# Substitutions in a minibinder against a KTSC domain-containing protein

The target is a KTSC domain-containing protein from Eubacteriales. The site is a surface of beta strands and adjoining loops, where hydrophobic and aromatic side chains lie among charged ones.

Target sequence: MISLNLTNVKDFMSHLLLSETFDNFYFIEGEIVTFNTFTIDGYIQKDFFDSDAELTEYSYWKNLREYCFSLIRGKRTPLSFRLVFSLSRENMERTVRKSTPSLNPDDVQGLYLNIRYDGSHLACVTGTSFKTFSLDKSLEHAWDDMVKKFLKQKKIEFEEE

Starting binder, a helical design of 87 residues: GKTEARRQREERESVFQQIYFQTKDRLRRKKDFSPRDRRMARAFEEFAEFYRQAMRHLSFAEYYDSLSEERRQRLESLLEELAELLQ

Predicted structure:
Amino acid sequence: MISLNLTNVKDFMSHLLLSETFDNFYFIEGEIVTFNTFTIDGYIQKDFFDSDAELTEYSYWKNLREYCFSLIRGKRTPLSFRLVFSLSRENMERTVRKSTPSLNPDDVQGLYLNIRYDGSHLACVTGTSFKTFSLDKSLEHAWDDMVKKFLKQKKIEFEEE
Amino acid sequence: GKTEARRQREERESVFQQIYFQTKDRLRRKKDFSPRDRRMARAFEEFAEFYRQAMRHLSFAEYYDSLSEERRQRLESLLEELAELLQ
């Protein structure tokens, strides 16, 4: 787990809401607090569809970004929000094969990217979760390094805490 | 490096995050709830509120340290119960 202070709030909000930067992440869940509390669960409701063939477990951010933008946009800033992203299953499996080939991808709950806004400051906090108990630190370190590399590649300013 | 207190708080947050998502996923996949599943769901409902409040703060550690001893003990008790039920 690492915690990153996102120092350019306006620039990050543009990446989050107005560009494709995060579009290929799964959206797990989120909460946006303005005049009301809005909660969004990214888990796909399989019963909405005629068939679950080709369904992902969670929505991509691409599919939810416009709704979240409509809640945040305007002259008043939110009181707070939290957004939980994860790598898609395909990208998580690719990461496990590359960094920790002895680990079964089916034992991984998720590789998380938590975005937190408290009304003034933004933080990005990583998470690595397993479905069962694991002592393996290799995947956690690989994921933490990948997040920093991703932010640098996108030219998103941050400071490590 | 990091201070020992900071390291302990990060480990605590990691454990809370894992329990939160493991429990949420397990309950979401269940079609029929046993008595054990209903106990897990009740404990999770209260635990999830603690977790969501913590995640509204920039720092989990600051939230956790701001809790009264009574509320901290309650949160730790829920964590222990969910950890056992997940086994």

All structures here are computed models of the binder with its target, and the binding outcomes are predicted from them rather than measured. Each variant is built on, and compared with, the best design so far, called the reference.

## Gln17Asn + Leu58Asn

This pair is predicted to destabilize the complex greatly. Leu58, in a binder loop, rests against target Arg116, Asp118, His121, Leu122 and Ala123. Asn58 packs only against His121, while its backbone hydrogen-bonds to Asp118. In helix 1, Asn17 loses most of the glancing contacts of Gln17, and neighboring Gln18 leaves target Ser129. A polar amide may suit the leucine's patch poorly, but either substitution could be responsible. The starting design remains the reference.

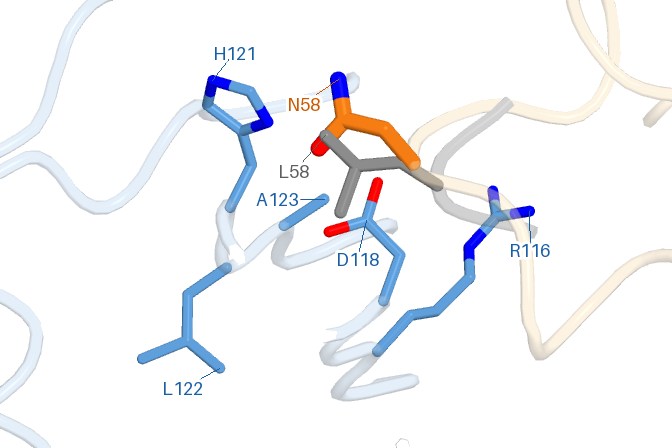
Leu58Asn, with the old side chain gray, the new one orange, and target Arg116, Asp118, His121, Leu122 and Ala123 blue. Here and below, any dashes link polar atoms that lie close in one sampled model; only those that persist from model to model count as bonds in the text.

## Arg28Val + Phe60Tyr

These substitutions are predicted to be harmful and are dropped. From helix 1, binder Arg28 forms a salt bridge with target Asp41, hydrogen-bonds to target Tyr58 and lies against Tyr43. Valine, short and uncharged, retains only the Tyr43 contact. That loss is the likelier cause, since binder position 60 in helix 3 only grazes target Arg116 with either ring. New salt bridges from binder Glu11 and Lys24 to target Lys137 and Asp41, respectively, do not make up the difference.

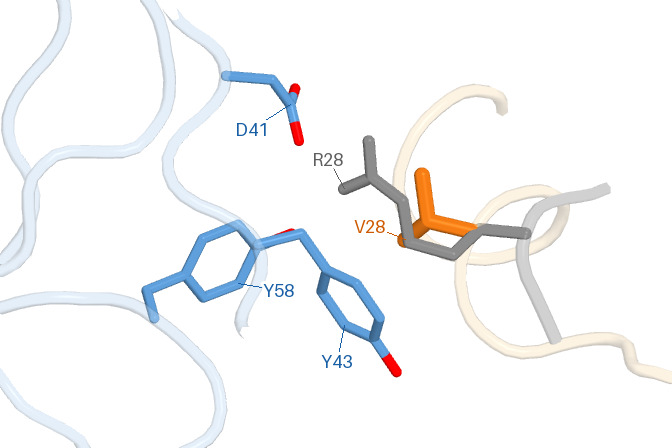
Arg28Val with target Asp41, Tyr43 and Tyr58.

## Arg29Lys + Met55Gln

This variant is predicted to stabilize the complex and becomes the reference. In helix 2, binder Met55 lies against target Arg82 and Arg116. Glutamine has a similar reach and stays against Arg82, but its amide also accepts a hydrogen bond from Arg116. In helix 1, Lys29 preserves the arginine's salt bridge to target Glu57. The added hydrogen bond is a plausible source of the gain, although neither substitution is tested alone.

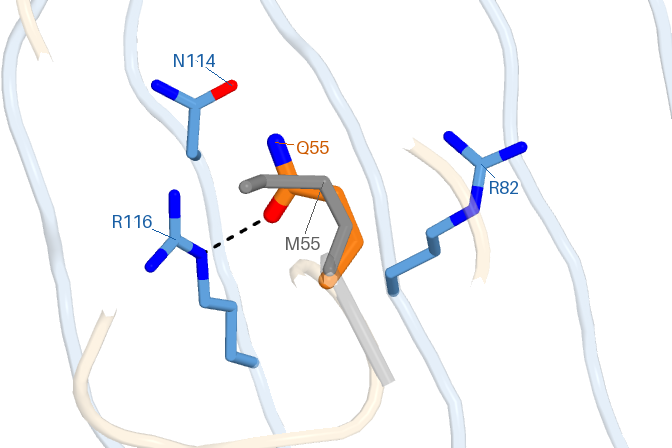
Met55Gln with target Arg82, Asn114 and Arg116.

## Ile19Tyr + Asp25Tyr

The two helix 1 tyrosines are predicted to be harmless but bring no clear gain. Binder Tyr19 packs against target Phe133, which isoleucine scarcely reaches. Asp25 holds a negative charge near target Glu57, whereas Tyr25 hydrogen-bonds to that glutamate and packs against it, keeping contact with target Gln109. These changes look favorable, so the contacts do not explain the flat result. The reference stays.

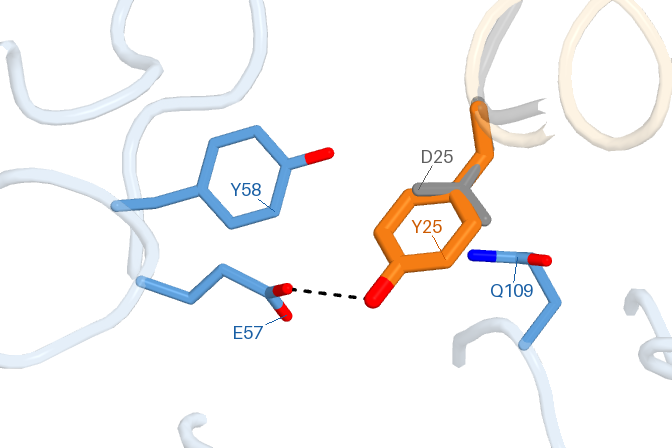
Asp25Tyr with target Glu57, Tyr58 and Gln109.

## Lys29Gln + His57Leu

The prediction for this pair is a destabilized complex, so neither is kept. Neutral Gln29 cannot reproduce the lysine's salt bridge and hardly meets target Glu57, and binder Asp25 also slips off target Gln109. Binder loop position 57 only brushes target Arg116 before and after, which points to the lost charge pair as the more likely cost.

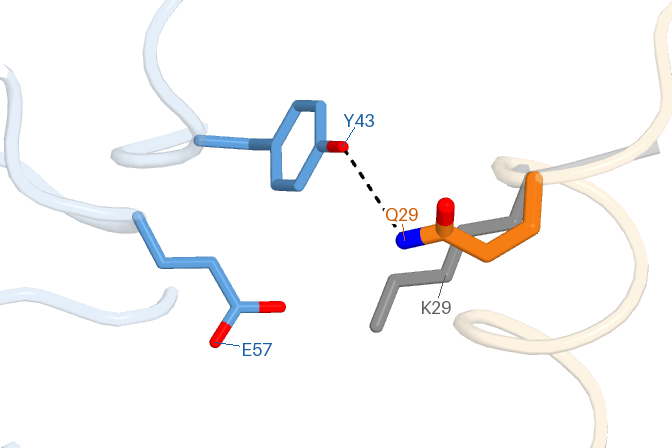
Lys29Gln with target Tyr43 and Glu57.

## Phe21His + Asp25Lys

Together these are predicted to be harmful, leaving the reference unchanged. Binder Phe21, in helix 1, covers a hydrophobic patch of target Ile28, Val84 and Tyr112. The smaller, more polar histidine packs only against Tyr112, though its backbone hydrogen-bonds to target Gln109. Binder Lys25 gains a salt bridge to target Glu57, but Lys29 loses its own, and the new positive charge sits near target Arg89. Poorer hydrophobic coverage and the rearranged charges may both contribute.

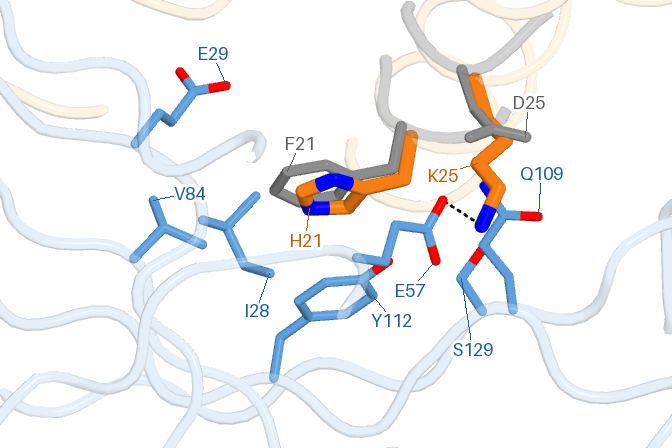
Phe21His + Asp25Lys with target residues including Ile28, Glu57, Val84, Gln109 and Tyr112.

## Gln18His + Arg56Phe

A large destabilization is predicted, and the variant is set aside. Binder Arg56, in helix 2, forms a salt bridge with target Glu31. Phenylalanine spreads over target Glu31, Val33, Ser80, Phe81 and Arg82, but covering a carboxylate while removing its partner is probably costly. In helix 1, His18 trades packing against target Ser129 for hydrogen bonds to it and to the Phe130 backbone, while binder Gln22 shifts its backbone partner from Phe130 to Lys131. That rearrangement could also matter.

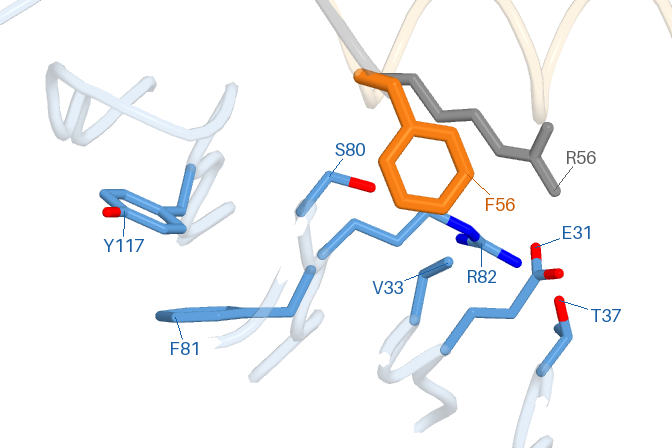
Arg56Phe with target residues including Glu31, Val33, Ser80, Phe81 and Arg82.

## His57Gly + Leu79Ala

This combination is predicted to be helpful and is carried forward as the reference. Direct contacts do not explain why: binder position 57 skims target Arg116 either way, and position 79 in helix 4 has no lasting contact with the target. Binder Arg52 now packs against target Arg82, though this brings like charges together. Glycine may let the loop settle more comfortably, or alanine may alter how the helices pack.

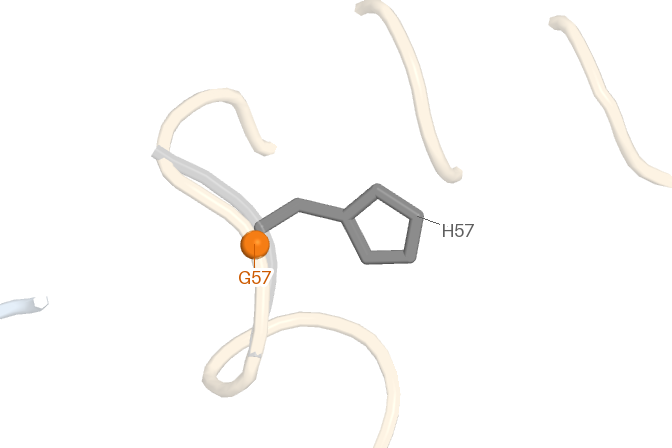
His57Gly, with no target residue near enough to draw.

## Gln17His + Lys24Pro

These helix 1 substitutions are predicted to destabilize the complex and are not kept. In the reference, binder Gln17 hydrogen-bonds to target Ser129. His17 instead bonds to target Asn114 and packs against Met1, Tyr112 and Gly127. Pro24 gives up the lysine's salt bridge to target Glu29, and the bridge from binder Lys29 to target Glu57 also disappears. Proline lacks a backbone NH and may distort the helix, compounding the loss of charge.

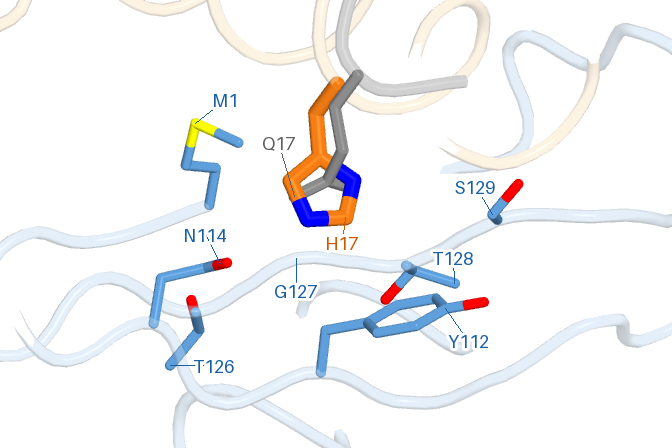
Gln17His with target residues including Met1, Tyr112, Asn114, Gly127 and Ser129.

## Arg38Glu + Gln73Ala

Predicted stability is about the same with this pair, so the reference holds. Binder positions 38 in helix 2 and 73 in helix 4 make no persistent target contact before or after, which probably explains why even a charge reversal is tolerated. A salt bridge appears between binder Arg6 and target Glu161 without evident benefit.

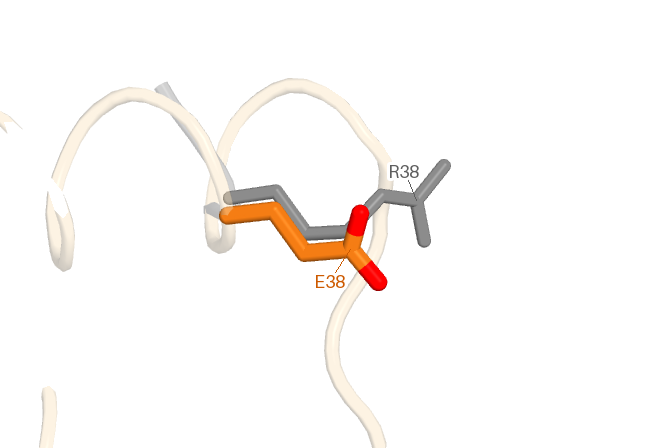
Arg38Glu, with no target residue close enough to show.

## Leu58Pro + Ser59Asn

Both loop substitutions together are predicted to be harmless, without displacing the reference. Binder Pro58 stays against target Asp118 and His121 but gives up the leucine's packing with Arg116, Leu122 and Ala123. Neither Ser59 nor Asn59 engages the target consistently. Leucine's full footprint thus seems dispensable, perhaps because proline remains nonpolar and stiffens the loop. Lost packing alone is therefore an unlikely explanation for the Gln17Asn + Leu58Asn result.

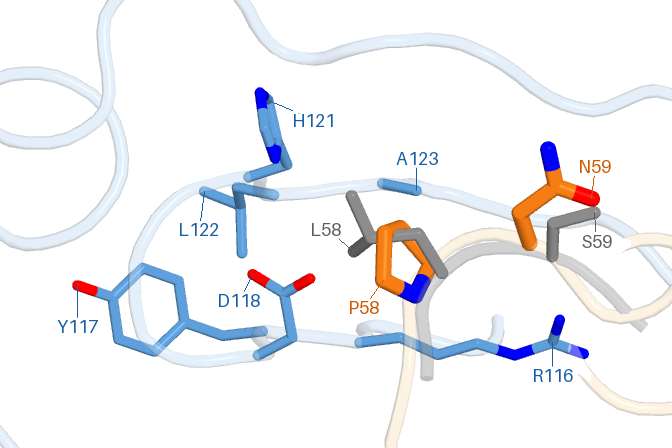
Leu58Pro + Ser59Asn with target Arg116, Tyr117, Asp118, His121, Leu122 and Ala123.

## Lys29Ile + Gln55Trp

This variant is predicted to be very harmful and is discarded. Binder Ile29 loses touch with the target, removing the salt bridge to its Glu57. Trp55 lies across target Arg82, Asn114, Arg116 and Val125 but lacks glutamine's hydrogen bond to Arg116. The added bulk apparently cannot replace these polar interactions, although each substitution's share is unknown.

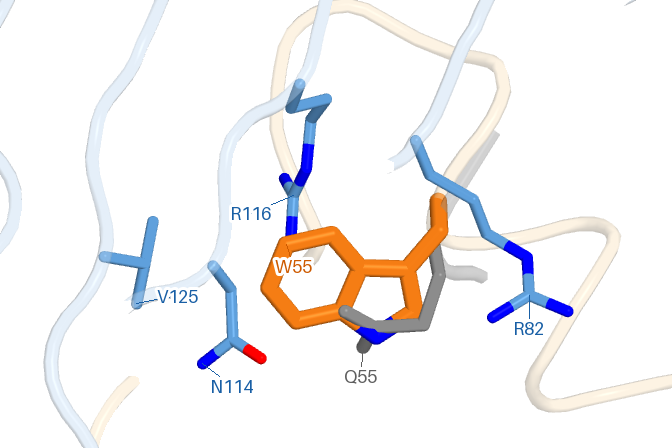
Gln55Trp with target Arg82, Asn114, Arg116 and Val125.

## Arg28Met + Leu58Phe

Here the complex is predicted to be destabilized, and the reference stands. Binder Met28, like valine earlier, keeps target Tyr43 but loses the links to Asp41 and Tyr58. This suggests that arginine's charged tip matters beyond its length. Binder Phe58 retains most of the leucine's contacts, exchanging target Arg116 for Asn5, though a cost from the larger ring cannot be excluded.

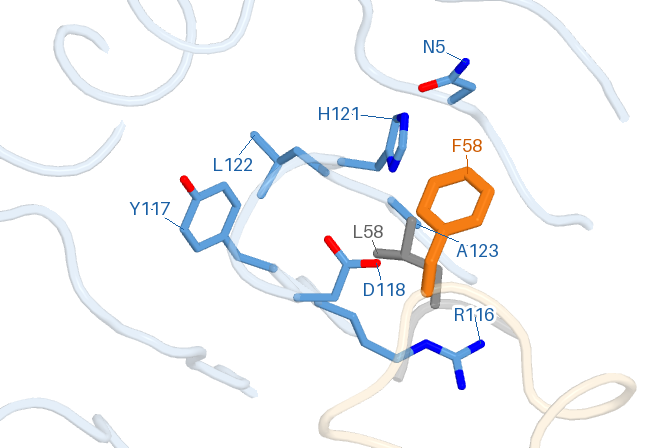
Leu58Phe with target residues including Asn5, Arg116, Asp118, His121, Leu122 and Ala123.

## Glu10Ile + Leu58Pro

The pair is predicted to be roughly neutral and is not adopted. In helix 1, binder Ile10 packs against target Met1, which glutamate only grazes, and binder Ser14 joins it there. Pro58 again confines its packing to target Asp118 and His121. A similar result with a different partner substitution supports the view that this loop tolerates proline.

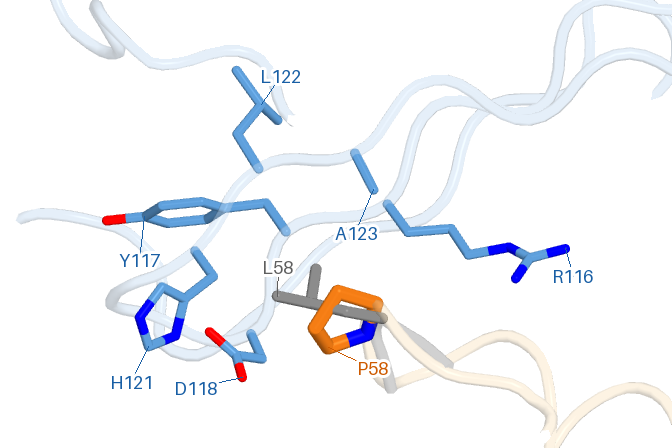
Leu58Pro with target Arg116, Tyr117, Asp118, His121, Leu122 and Ala123.

## Asp25Tyr + Arg52Lys

These substitutions are predicted to be harmless but no improvement on the reference. Binder Tyr25 again replaces a like-charge approach to target Glu57 with a hydrogen bond, and packs against Glu57 and Gln109. In helix 2, Lys52 keeps both the packing and the charge mismatch that arginine has with target Arg82. Relieving the repulsion at position 25 seems to offer little in either variant carrying this tyrosine.

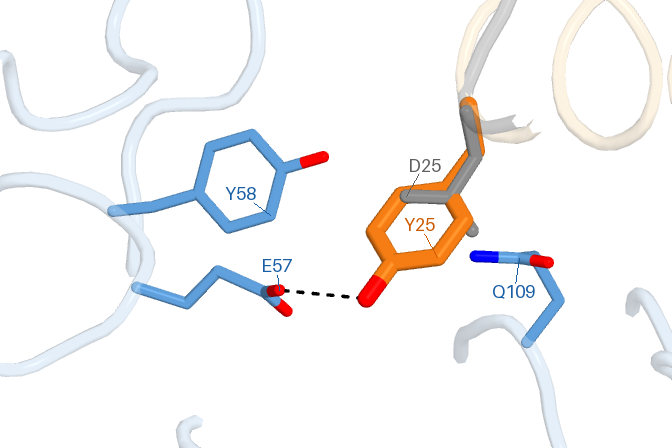
Asp25Tyr with target Glu57, Tyr58 and Gln109.

## Arg29Lys + Met55Gln + His57Gly + Leu79Ala

The best design overall carries these four substitutions. It is predicted to form a far more stable complex than the starting binder, and its interface is modeled with confidence.

Final sequence: GKTEARRQREERESVFQQIYFQTKDRLRKKKDFSPRDRRMARAFEEFAEFYRQAQRGLSFAEYYDSLSEERRQRLESLAEELAELLQ

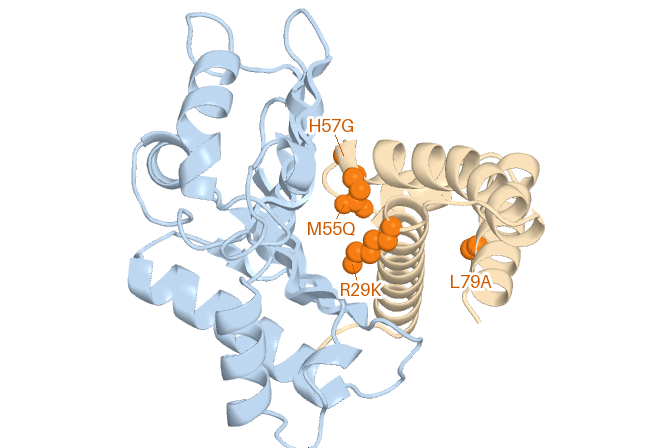
The whole final complex, with the target pale blue, the binder pale orange and side chains that differ from the start as orange spheres.

## What this target wants from a binder

The predictions favor hydrophobic packing supported by well-matched polar groups, though paired substitutions make each position's role an inference. On helix 1, they favor a nonpolar ring at position 21 over target Ile28, Val84 and Tyr112, and arginine at 28 for target Asp41, Tyr43 and Tyr58. Positive side chains at binder positions 24, 29 and 56 meet target Glu29, Glu57 and Glu31, respectively. Every variant that loses one of these salt bridges is predicted to be less stable.

At binder position 55, the predictions favor a moderately sized hydrogen-bond acceptor facing target Arg116. Position 58 accepts leucine or proline, and Gly57 with Ala79 is favored as a pair. Tyrosine at 25 is tolerated without clear gain. The predictions argue against asparagine at 58 together with a shortened residue 17, against proline within helix 1, and above all against trading salt bridges for extra hydrophobic contact.